Substitutions in a nanobody against a bacterial DUF4329 domain-containing protein

The target, a DUF4329 domain-containing protein from bacteria: MLAALTLIALSLLLHGPTATLPPQSEHAAALQWLARAQRLSFATDREYCGYLGRTAEGEIGFTQMQRGGHDGCTPLLPDTGLKLIASMHTHGAYDPDVPAEFPTALDIASDAREGVNGYISTPGGRLWYVDGTAQVAIQLCGLGCMPQDPAFHAGDDGPIRMTYSRAQLLRLEASH

The starting nanobody (numbered sequentially, not by an antibody scheme): EVQLVESGGGLVQAGGSLRLSCVASGITISGRLMAWYRQPPGNERDWVATIYGTLPIYADSVKGRFTVSRDNAKNTLYLQMNSLEPEDTATYYCWDVQAQIWGQGTLVTVSS

The predicted pose of the binder on its target:
């Protein structure tokens, strides 16, 4: 009985959270935008951010790309002509002392509060998608998928899961 | 319930080709975000390729040599591997993002 309950609990911990995937056209647009932002991040040692949205005609549009700081970026709110779908930001340049290869709990919480989803690119070139409603992040593609910081060294952030819930990230951040 | 089963691995000489298959059951793979990963002996799983709808993305180390595709009628994901190098030796896994499952893997050994 105790071993069975332990196995069930472990199985639940090993199964990642579920999210709704973005439409393919949105994914492609975010990928192109973030590939540009990645190169800027590595050149300036800063985060870059913006929003992806739709015009009244249903076309994909973007807010103006913003340069942030070393550990954060606040995108500009759009005018009334753009209905927000997702935030986008880079996690800056590689820093061996900063766990930047996966989202933070705040990244998920911010998207949830704004009623949007999110896209995040990392110094190692991973691409993450945040389902703001489900409060879960999914790795869409791995190391080197996006431009990678030439200074990047793998392994500094420990094992990187394929998915994270906000709750899982809160626990990871509390243990630091 | 949901299962992914890889096959098509084996021993091949450098410069050769292999096609890996990942047969899915319990889900319909059409349009899904799926990926290939590989695990070299004694190492972590490395990303190889991702496909979402008709958009494939490849790791730099395999770009131009590997092609990911799917056959919806057979509910099967493929990895065509050409110009194989000894550094391609690994156990290859397929991954489905929504189901959050791995296949069992298929071993590829590239001899020099």
């Amino acid at each position: 009985m105790l071993a069975a309950l332990t196995l069930i609990a472990l199985s639940l911990l090993l199964h990642g959270p579920t999210a709704t995937l973005p439409p393919q056209s949105e994914h492609a647009a975010a990928l192109q935008w973030l590939a540009r932002a990645q190169r800027l991040s590595f050149a300036t040692d800063r985060e870059y951010c913006g929003y992806l949205g739709r015009t009244a005609e249903g076309e994909i549009g973007f807010t103006q790309m913003q340069r942030g700081g070393h550990d954060g970026c606040t995108p500009l709110l759009p005018d009334t002509g753009l209905k927000l779908i997702a935030s986008m930001h880079t996690h800056g340049a590689y820093d061996p002392d900063v766990p930047a290869e996966f989202p933070t709990a705040l990244d998920i919480a911010s998207d949830a509060r704004e009623g949007v989803n999110g896209y995040i690119s990392t110094p190692g070139g991973r691409l993450w998608y945040v389902d703001g409603t489900a409060q879960v992040a999914i790795q869409l593609c791995g190391l080197g998928c996006m431009p990678q910081d030439p200074a990047f060294h793998a392994g500094d952030d420990g094992p990187i899961r394929m998915t994270y819930s906000r709750a899982q990230l809160l626990r990871l951040e509390a243990s630091h | 319930e949901v299962q992914l089963v890889e096959s098509g691995g084996g021993l091949v000489q450098a410069g050769g080709s292999l096609r890996l298959s990942c047969v899915a059951s319990g889900i319909t793979i059409s349009g899904r975000l799926m990926a290939w990963y590989r695990q070299p002996p004694g190492n972590e799983r490395d990303w190889v390729a991702t496909i979402y709808g008709t958009l494939p993305i490849y790791a730099d180390s395999v770009k131009g040599r590997f092609t990911v595709s799917r056959d919806n009628a057979k509910n099967t994901l493929y990895l065509q591997m050409n110009s194989l190098e000894p550094e391609d030796t690994a156990t290859y896994y397929c991954w489905d993002v929504q189901a959050q499952i791995w296949g069992q893997g298929t071993l590829v050994t590239v001899s020099s």

All structures here are computed, and the effects on binding are estimates drawn from them that no experiment has tested.

1. What happens when Tyr52, in CDR2 of the starting nanobody, is changed to Gly? Prediction: The substitution is predicted to weaken binding greatly. In the parent, here the starting design, Tyr52 donates a hydrogen bond to the backbone of the target's Pro22 and lies against Pro22, Pro23, Gln24 and His27, where a loop runs into a helix. The mutant cannot be placed reliably on the target. Aromatic rings pair well with proline and histidine rings, and glycine probably fails by leaving that surface uncovered.

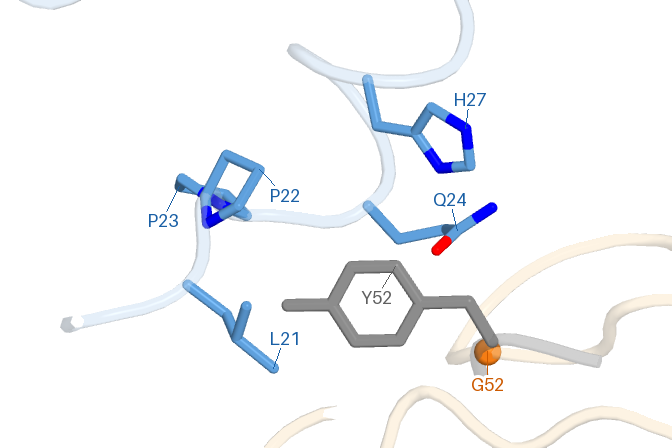
Tyr52 to Gly beside the target's Pro22, Pro23, Gln24 and His27, with the old side chain in gray, the new residue in orange and target residues in blue. Each close-up shows one of several predicted models, with close polar atoms joined by dashes; a bond that most other predictions lack is treated as absent in the text.

2. How does the nanobody respond to Gly53 to Asn, also in CDR2? Prediction: This mutant is expected to have reduced affinity. The parent's Gly53 only grazes the target's Gln24. An asparagine could in principle hydrogen-bond to that glutamine, but no dependable bound structure emerges. Glycine needs little room and adopts backbone angles that are hard for other residues, and either property may matter here.

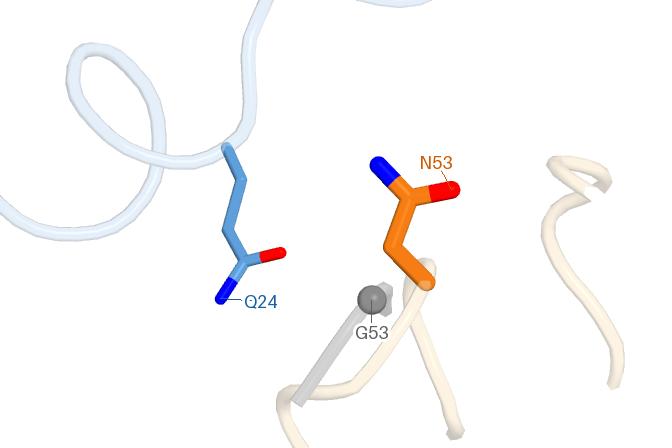
Gly53 to Asn, shown with the target's Gln24.

3. What is the effect of Thr50 to Ile in CDR2? Prediction: Binding is predicted to weaken sharply, and the parent is retained. Thr50 makes light contact with Leu140 and Cys141, on a strand of the target, while the mutant's position on the target is uncertain. Isoleucine keeps threonine's branched shape but is larger and has no hydroxyl. The site may therefore need a polar group, have little spare room, or both.

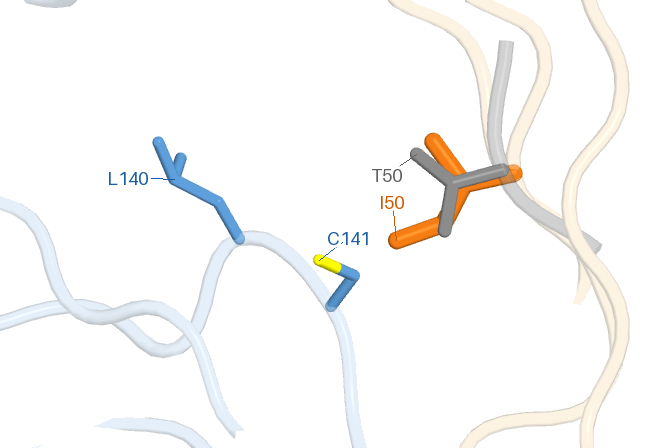
Thr50 to Ile, shown with the target's Leu140 and Cys141.

4. What does Gly53 to Arg do in CDR2? Prediction: It is expected to reduce affinity. Where glycine brushes the target's Gln24, arginine introduces a long, positively charged side chain, and the modeling settles on no clear binding arrangement. Since neutral asparagine is also unfavorable, charge alone is an unlikely cause, and the loss of glycine itself fits both results.

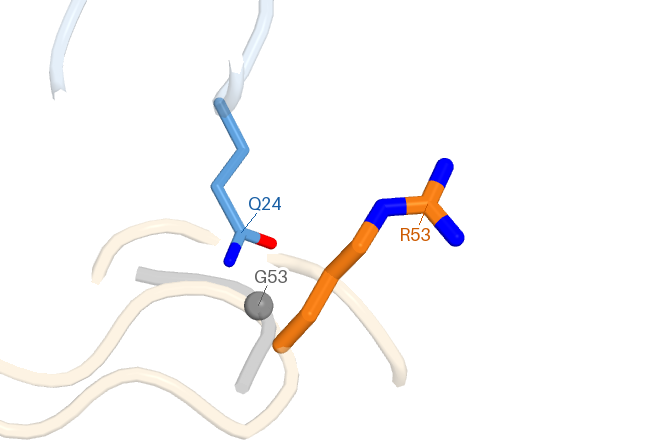
Gly53 to Arg, shown with the target's Gln24.

5. How does Gln98 to Asn, in CDR3, compare with the parent? Prediction: Predicted binding is essentially unchanged, so Gln98 stays. Glutamine rests against Leu21 in a target loop. The shorter asparagine preserves that contact and adds a hydrogen bond to the backbone of the target's Ala19. The new bond brings no evident gain, perhaps because it only replaces bonds that both groups would otherwise make with water.

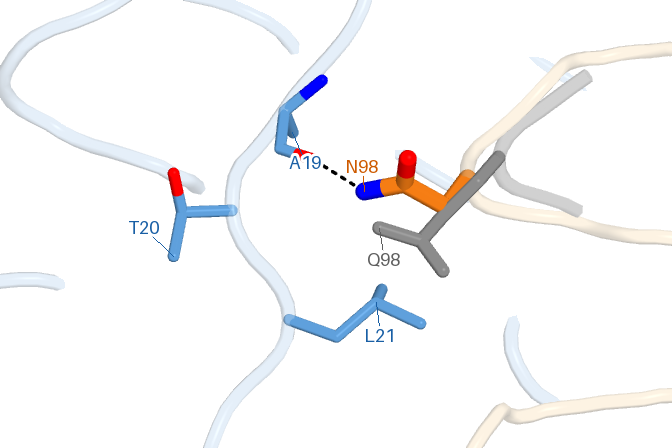
Gln98 to Asn beside the target's Ala19, Thr20 and Leu21.

6. What follows from Tyr52 to Ala in CDR2? Prediction: Weaker binding is predicted, and Tyr52 is kept. Alanine's methyl group can neither hydrogen-bond to the backbone of the target's Pro22 nor span the surface from there to His27, and the mutant has no well-defined placement. Together with the glycine result, this suggests that the side chain matters, and that added loop flexibility is not the whole explanation.

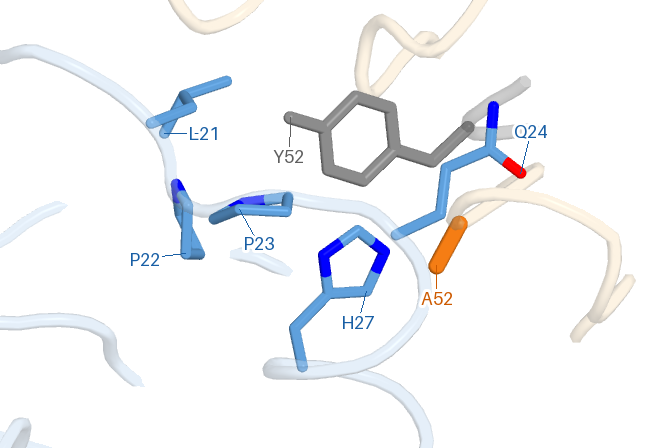
Tyr52 to Ala beside the target's Pro22, Pro23, Gln24 and His27.

7. What comes of Gln98 to Leu in CDR3? Prediction: The mutant is expected to lose affinity. Leucine might seem a natural partner for the target's Leu21, which Gln98 touches, yet the resulting complex is too uncertain to read contacts from. With asparagine tolerated and leucine disfavored, the position seems to prefer a polar amide, possibly because it also faces water or exposed target backbone.

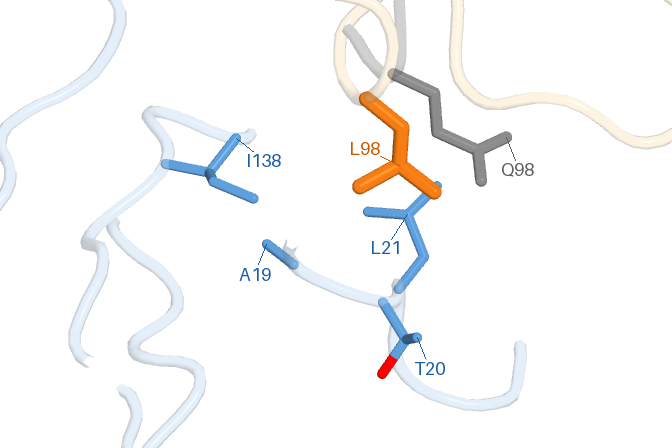
Gln98 to Leu beside the target's Ala19, Thr20, Leu21 and Ile138.

8. How does the CDR2 mutant Gly53 to Lys fare? Prediction: A large drop in affinity is expected, and Gly53 remains. The glancing contact with the target's Gln24 gives way to a model with no trustworthy orientation. Asparagine, arginine and lysine all do worse than glycine, which points to a constraint on space or loop shape. The contacts do not show why lysine costs the most.

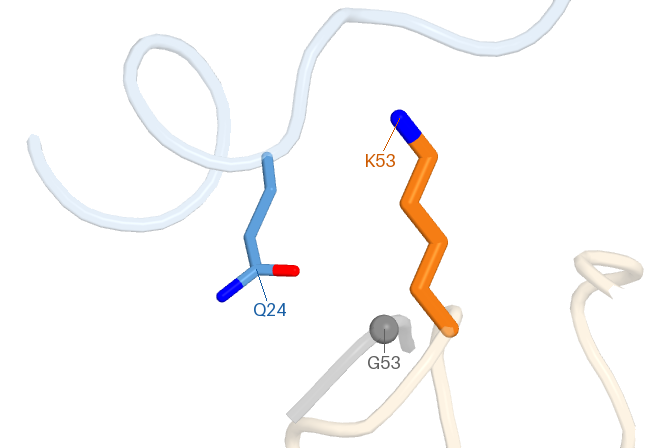
Gly53 to Lys, shown with the target's Gln24.

9. What happens with Val97 to Ala in CDR3? Prediction: This substitution is predicted to strengthen binding, and the mutant becomes the parent. Val97 sits against Ile138 on a target strand, whereas alanine only skims Ile138 and Leu21. The nanobody's Trp95 now reaches Ile138, while its Gln98 loses contact with Leu21. Trimming the valine plausibly lets the broad tryptophan ring settle onto the hydrophobic strand, so a smaller residue can help by making room for a neighbor.

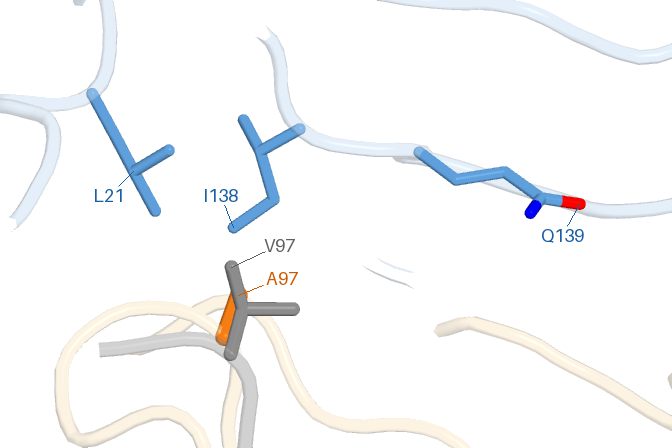
Val97 to Ala beside the target's Leu21, Ile138 and Gln139.

10. With Ala97 in place, what is the effect of Tyr52 to Gly? Prediction: Once again, binding is predicted to weaken greatly. In this parent, Tyr52 hydrogen-bonds to the backbone of the target's Pro22 and covers Pro23, Gln24 and His27. With glycine, no convincing complex is found. The change in CDR3 apparently does not relieve the dependence on this CDR2 side chain.

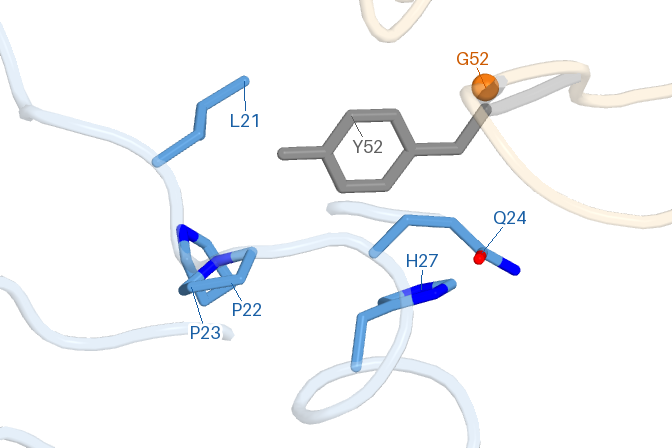
Tyr52 to Gly, overlaid on the parent's pose, with the target's Pro22, Pro23, Gln24 and His27.

11. What does Gln100 to Lys, in CDR3, do to the Ala97 parent? Prediction: It is expected to reduce affinity and is not carried forward. Gln100 only lightly touches the target's Pro17, Thr18, Ala19 and Thr163. Lysine hydrogen-bonds to the Pro17 backbone and leans on Thr163. Elsewhere, the nanobody's Tyr52 gains contact with the target's Pro22, and its Thr54 forms hydrogen bonds with the target's Gln24. These added contacts do not explain the decline. One possibility is the cost of partly burying a positive charge without an acidic partner.

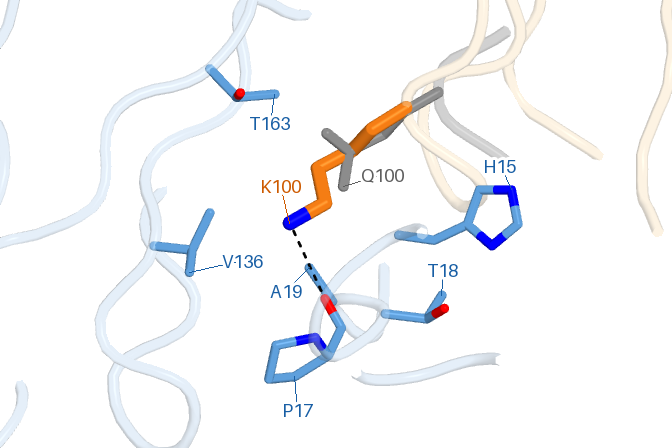
Gln100 to Lys beside the target's His15, Pro17, Thr18, Ala19 and Thr163.

12. What is the result of Trp95 to Arg in CDR3? Prediction: Much weaker binding is predicted, so Trp95 stays. Its ring lies against the target's Ile138 and Met162, both hydrophobic, and the arginine mutant finds no reliable fit. Arginine is also large, but its charged tip favors water or acidic groups. This patch probably needs a nonpolar surface as well as bulk.

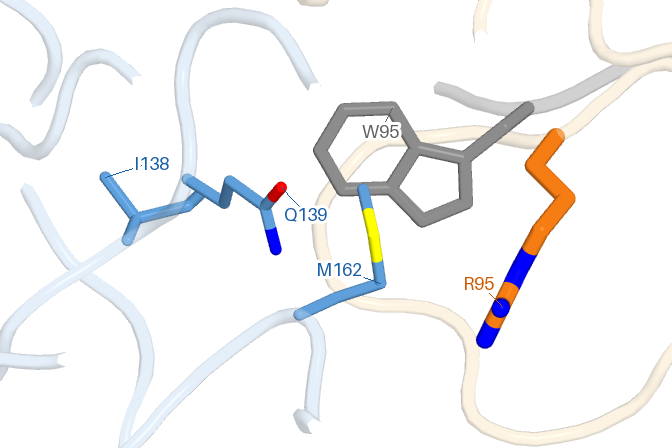
Trp95 to Arg beside the target's Ile138, Gln139 and Met162.

13. How does Ile57 to Val, in CDR2, affect the nanobody? Prediction: The substitution is expected to enhance affinity, and it joins Ala97 in the new parent. Isoleucine contacts both Leu31 in the target's helix and Cys145 in a target loop. Valine, one carbon smaller, keeps only the Cys145 contact. Losing a contact does not itself account for a gain, though the smaller side chain may relieve crowding while remaining hydrophobic.

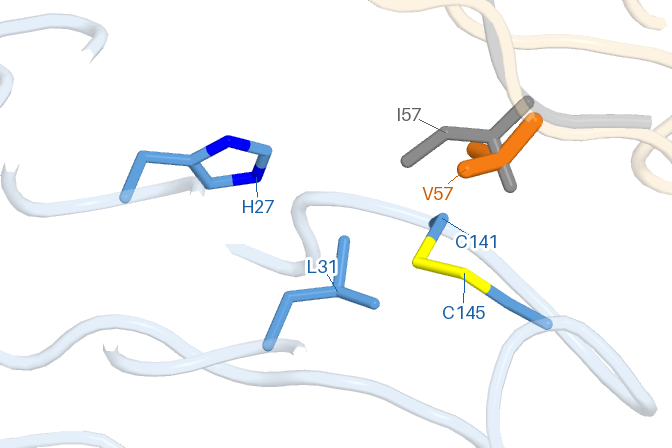
Ile57 to Val beside the target's His27, Leu31, Cys141 and Cys145.

14. What happens when Tyr52 is changed to His in the parent carrying Val57 and Ala97? Prediction: Binding is predicted to strengthen greatly, and this mutant takes over as parent. Like tyrosine, histidine hydrogen-bonds to the backbone of the target's Pro22 and lies against Gln24 and His27. It trades packing on Pro23 for packing on Pro22 and adds a hydrogen bond to His27. Nearby, the nanobody's Thr54 bonds to the target's Gln24 through both backbone and side chain, and its Leu55 meets the target's His27. The compact ring seems to supply the packing that glycine and alanine lack, while its nitrogens serve polar partners and its size lets CDR2 sit closer. The Thr54 bonds also appear in the Lys100 mutant, so they are unlikely to be the whole reason.

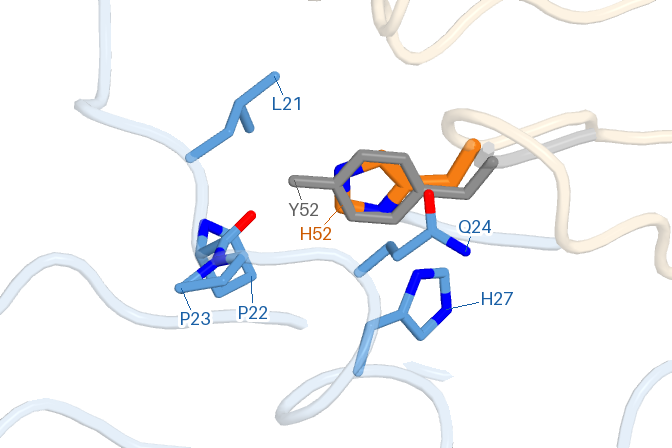
Tyr52 to His beside the target's Pro22, Pro23, Gln24 and His27.

15. How does Gln100 to Asn, in CDR3, compare with the His52 parent? Prediction: No appreciable change in affinity is expected, and Gln100 is retained. Glutamine sits loosely by the target's His15, Gly16, Pro17, Thr18 and Thr163. Asparagine forms hydrogen bonds to Thr163 and to the backbone of His15 and Pro17. As at nanobody position 98, extra bonds to this target loop give no clear benefit, perhaps because ordering a loop and displacing its water offsets them.

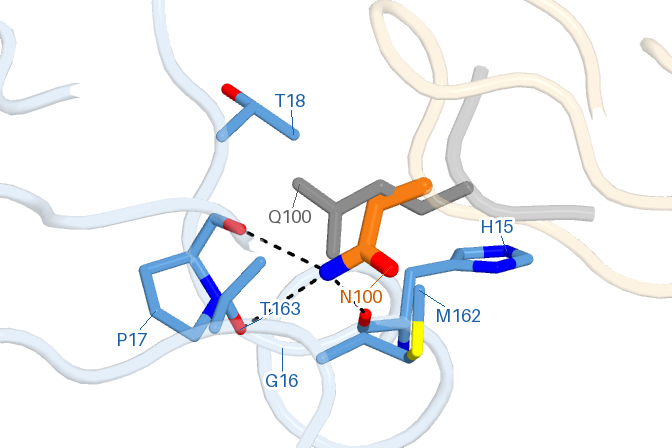
Gln100 to Asn beside the target's His15, Gly16, Pro17, Thr18 and Thr163.

16. What does Leu55 to Ile do in CDR2? Prediction: This mutant is predicted to bind more weakly, so Leu55 is kept. Leucine rests on His27 and Ala28 of the target's helix, whereas isoleucine contacts Gln24 instead. The nanobody's Thr54 loses its backbone hydrogen bond to Gln24, although its Gln100 gains contact with the target's Thr163. The two side chains are equal in size, but isoleucine branches closer to the backbone, which likely disturbs the fit of CDR2 along the helix.

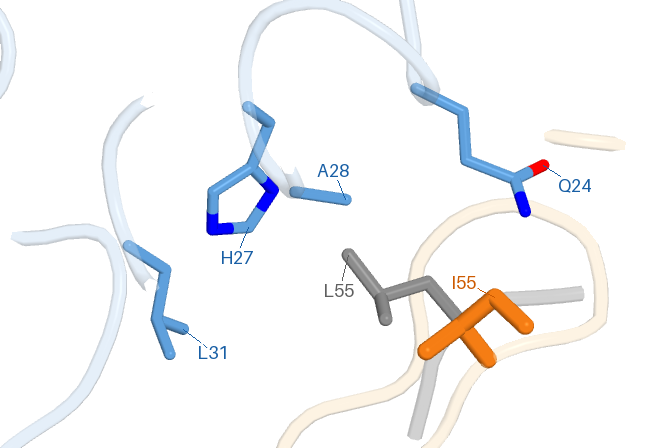
Leu55 to Ile beside the target's Gln24, His27, Ala28 and Leu31.

The best design overall carries Tyr52 to His, Ile57 to Val and Val97 to Ala. It has a confidently modeled interface and is predicted to bind much more strongly than the starting nanobody.

Its sequence: EVQLVESGGGLVQAGGSLRLSCVASGITISGRLMAWYRQPPGNERDWVATIHGTLPVYADSVKGRFTVSRDNAKNTLYLQMNSLEPEDTATYYCWDAQAQIWGQGTLVTVSS

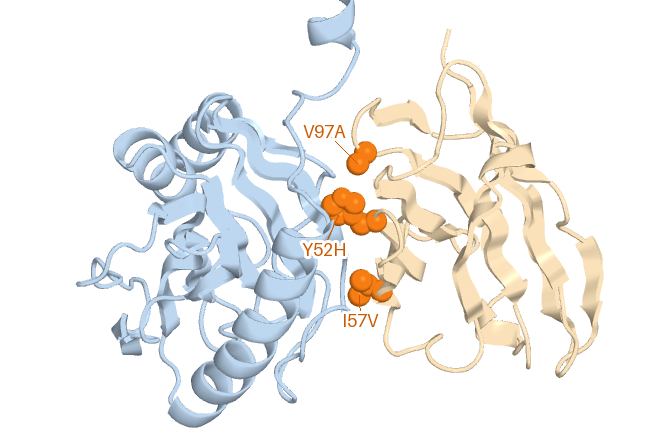
The final complex, with the target in pale blue, the nanobody in pale orange and the side chains that differ from the start as orange spheres.

What does this target want from a binder? At the target's Pro22, Gln24, His27 and Ala28, the predictions favor a closely fitted CDR2. Nanobody position 52 does best with a compact ring able to hydrogen-bond, with histidine ahead of tyrosine. Beside it, Gly53 is preferred to every replacement tried, Thr54 bonds to the target's Gln24, and Leu55 lies along the helix.

Along the target's strands and the adjoining loop, the predictions favor mostly hydrophobic contacts without excess bulk. The nanobody's Trp95 covers the target's Ile138 and Met162, apparently helped by a small Ala97, and framework residues Tyr37 and Trp102 also meet Met162. Framework Trp47 lies on the target's Cys141, Gly142 and Cys145, with Val57 also touching Cys145. These framework residues are not varied, so their role is inferred from contacts alone. In the final model, the nanobody's Thr50 hydrogen-bonds to the backbone of the target's Leu140, consistent with a need for a small polar side chain.

At nanobody positions 98 and 100, glutamine and asparagine do about equally well. The predictions argue against stripping the ring from position 52, enlarging Gly53, placing isoleucine at 50 or 55 or leucine at 98, and introducing positive charge at 95 or 100. Across these mutants, the shape and chemistry of the fit appear to guide predicted affinity better than added contacts do.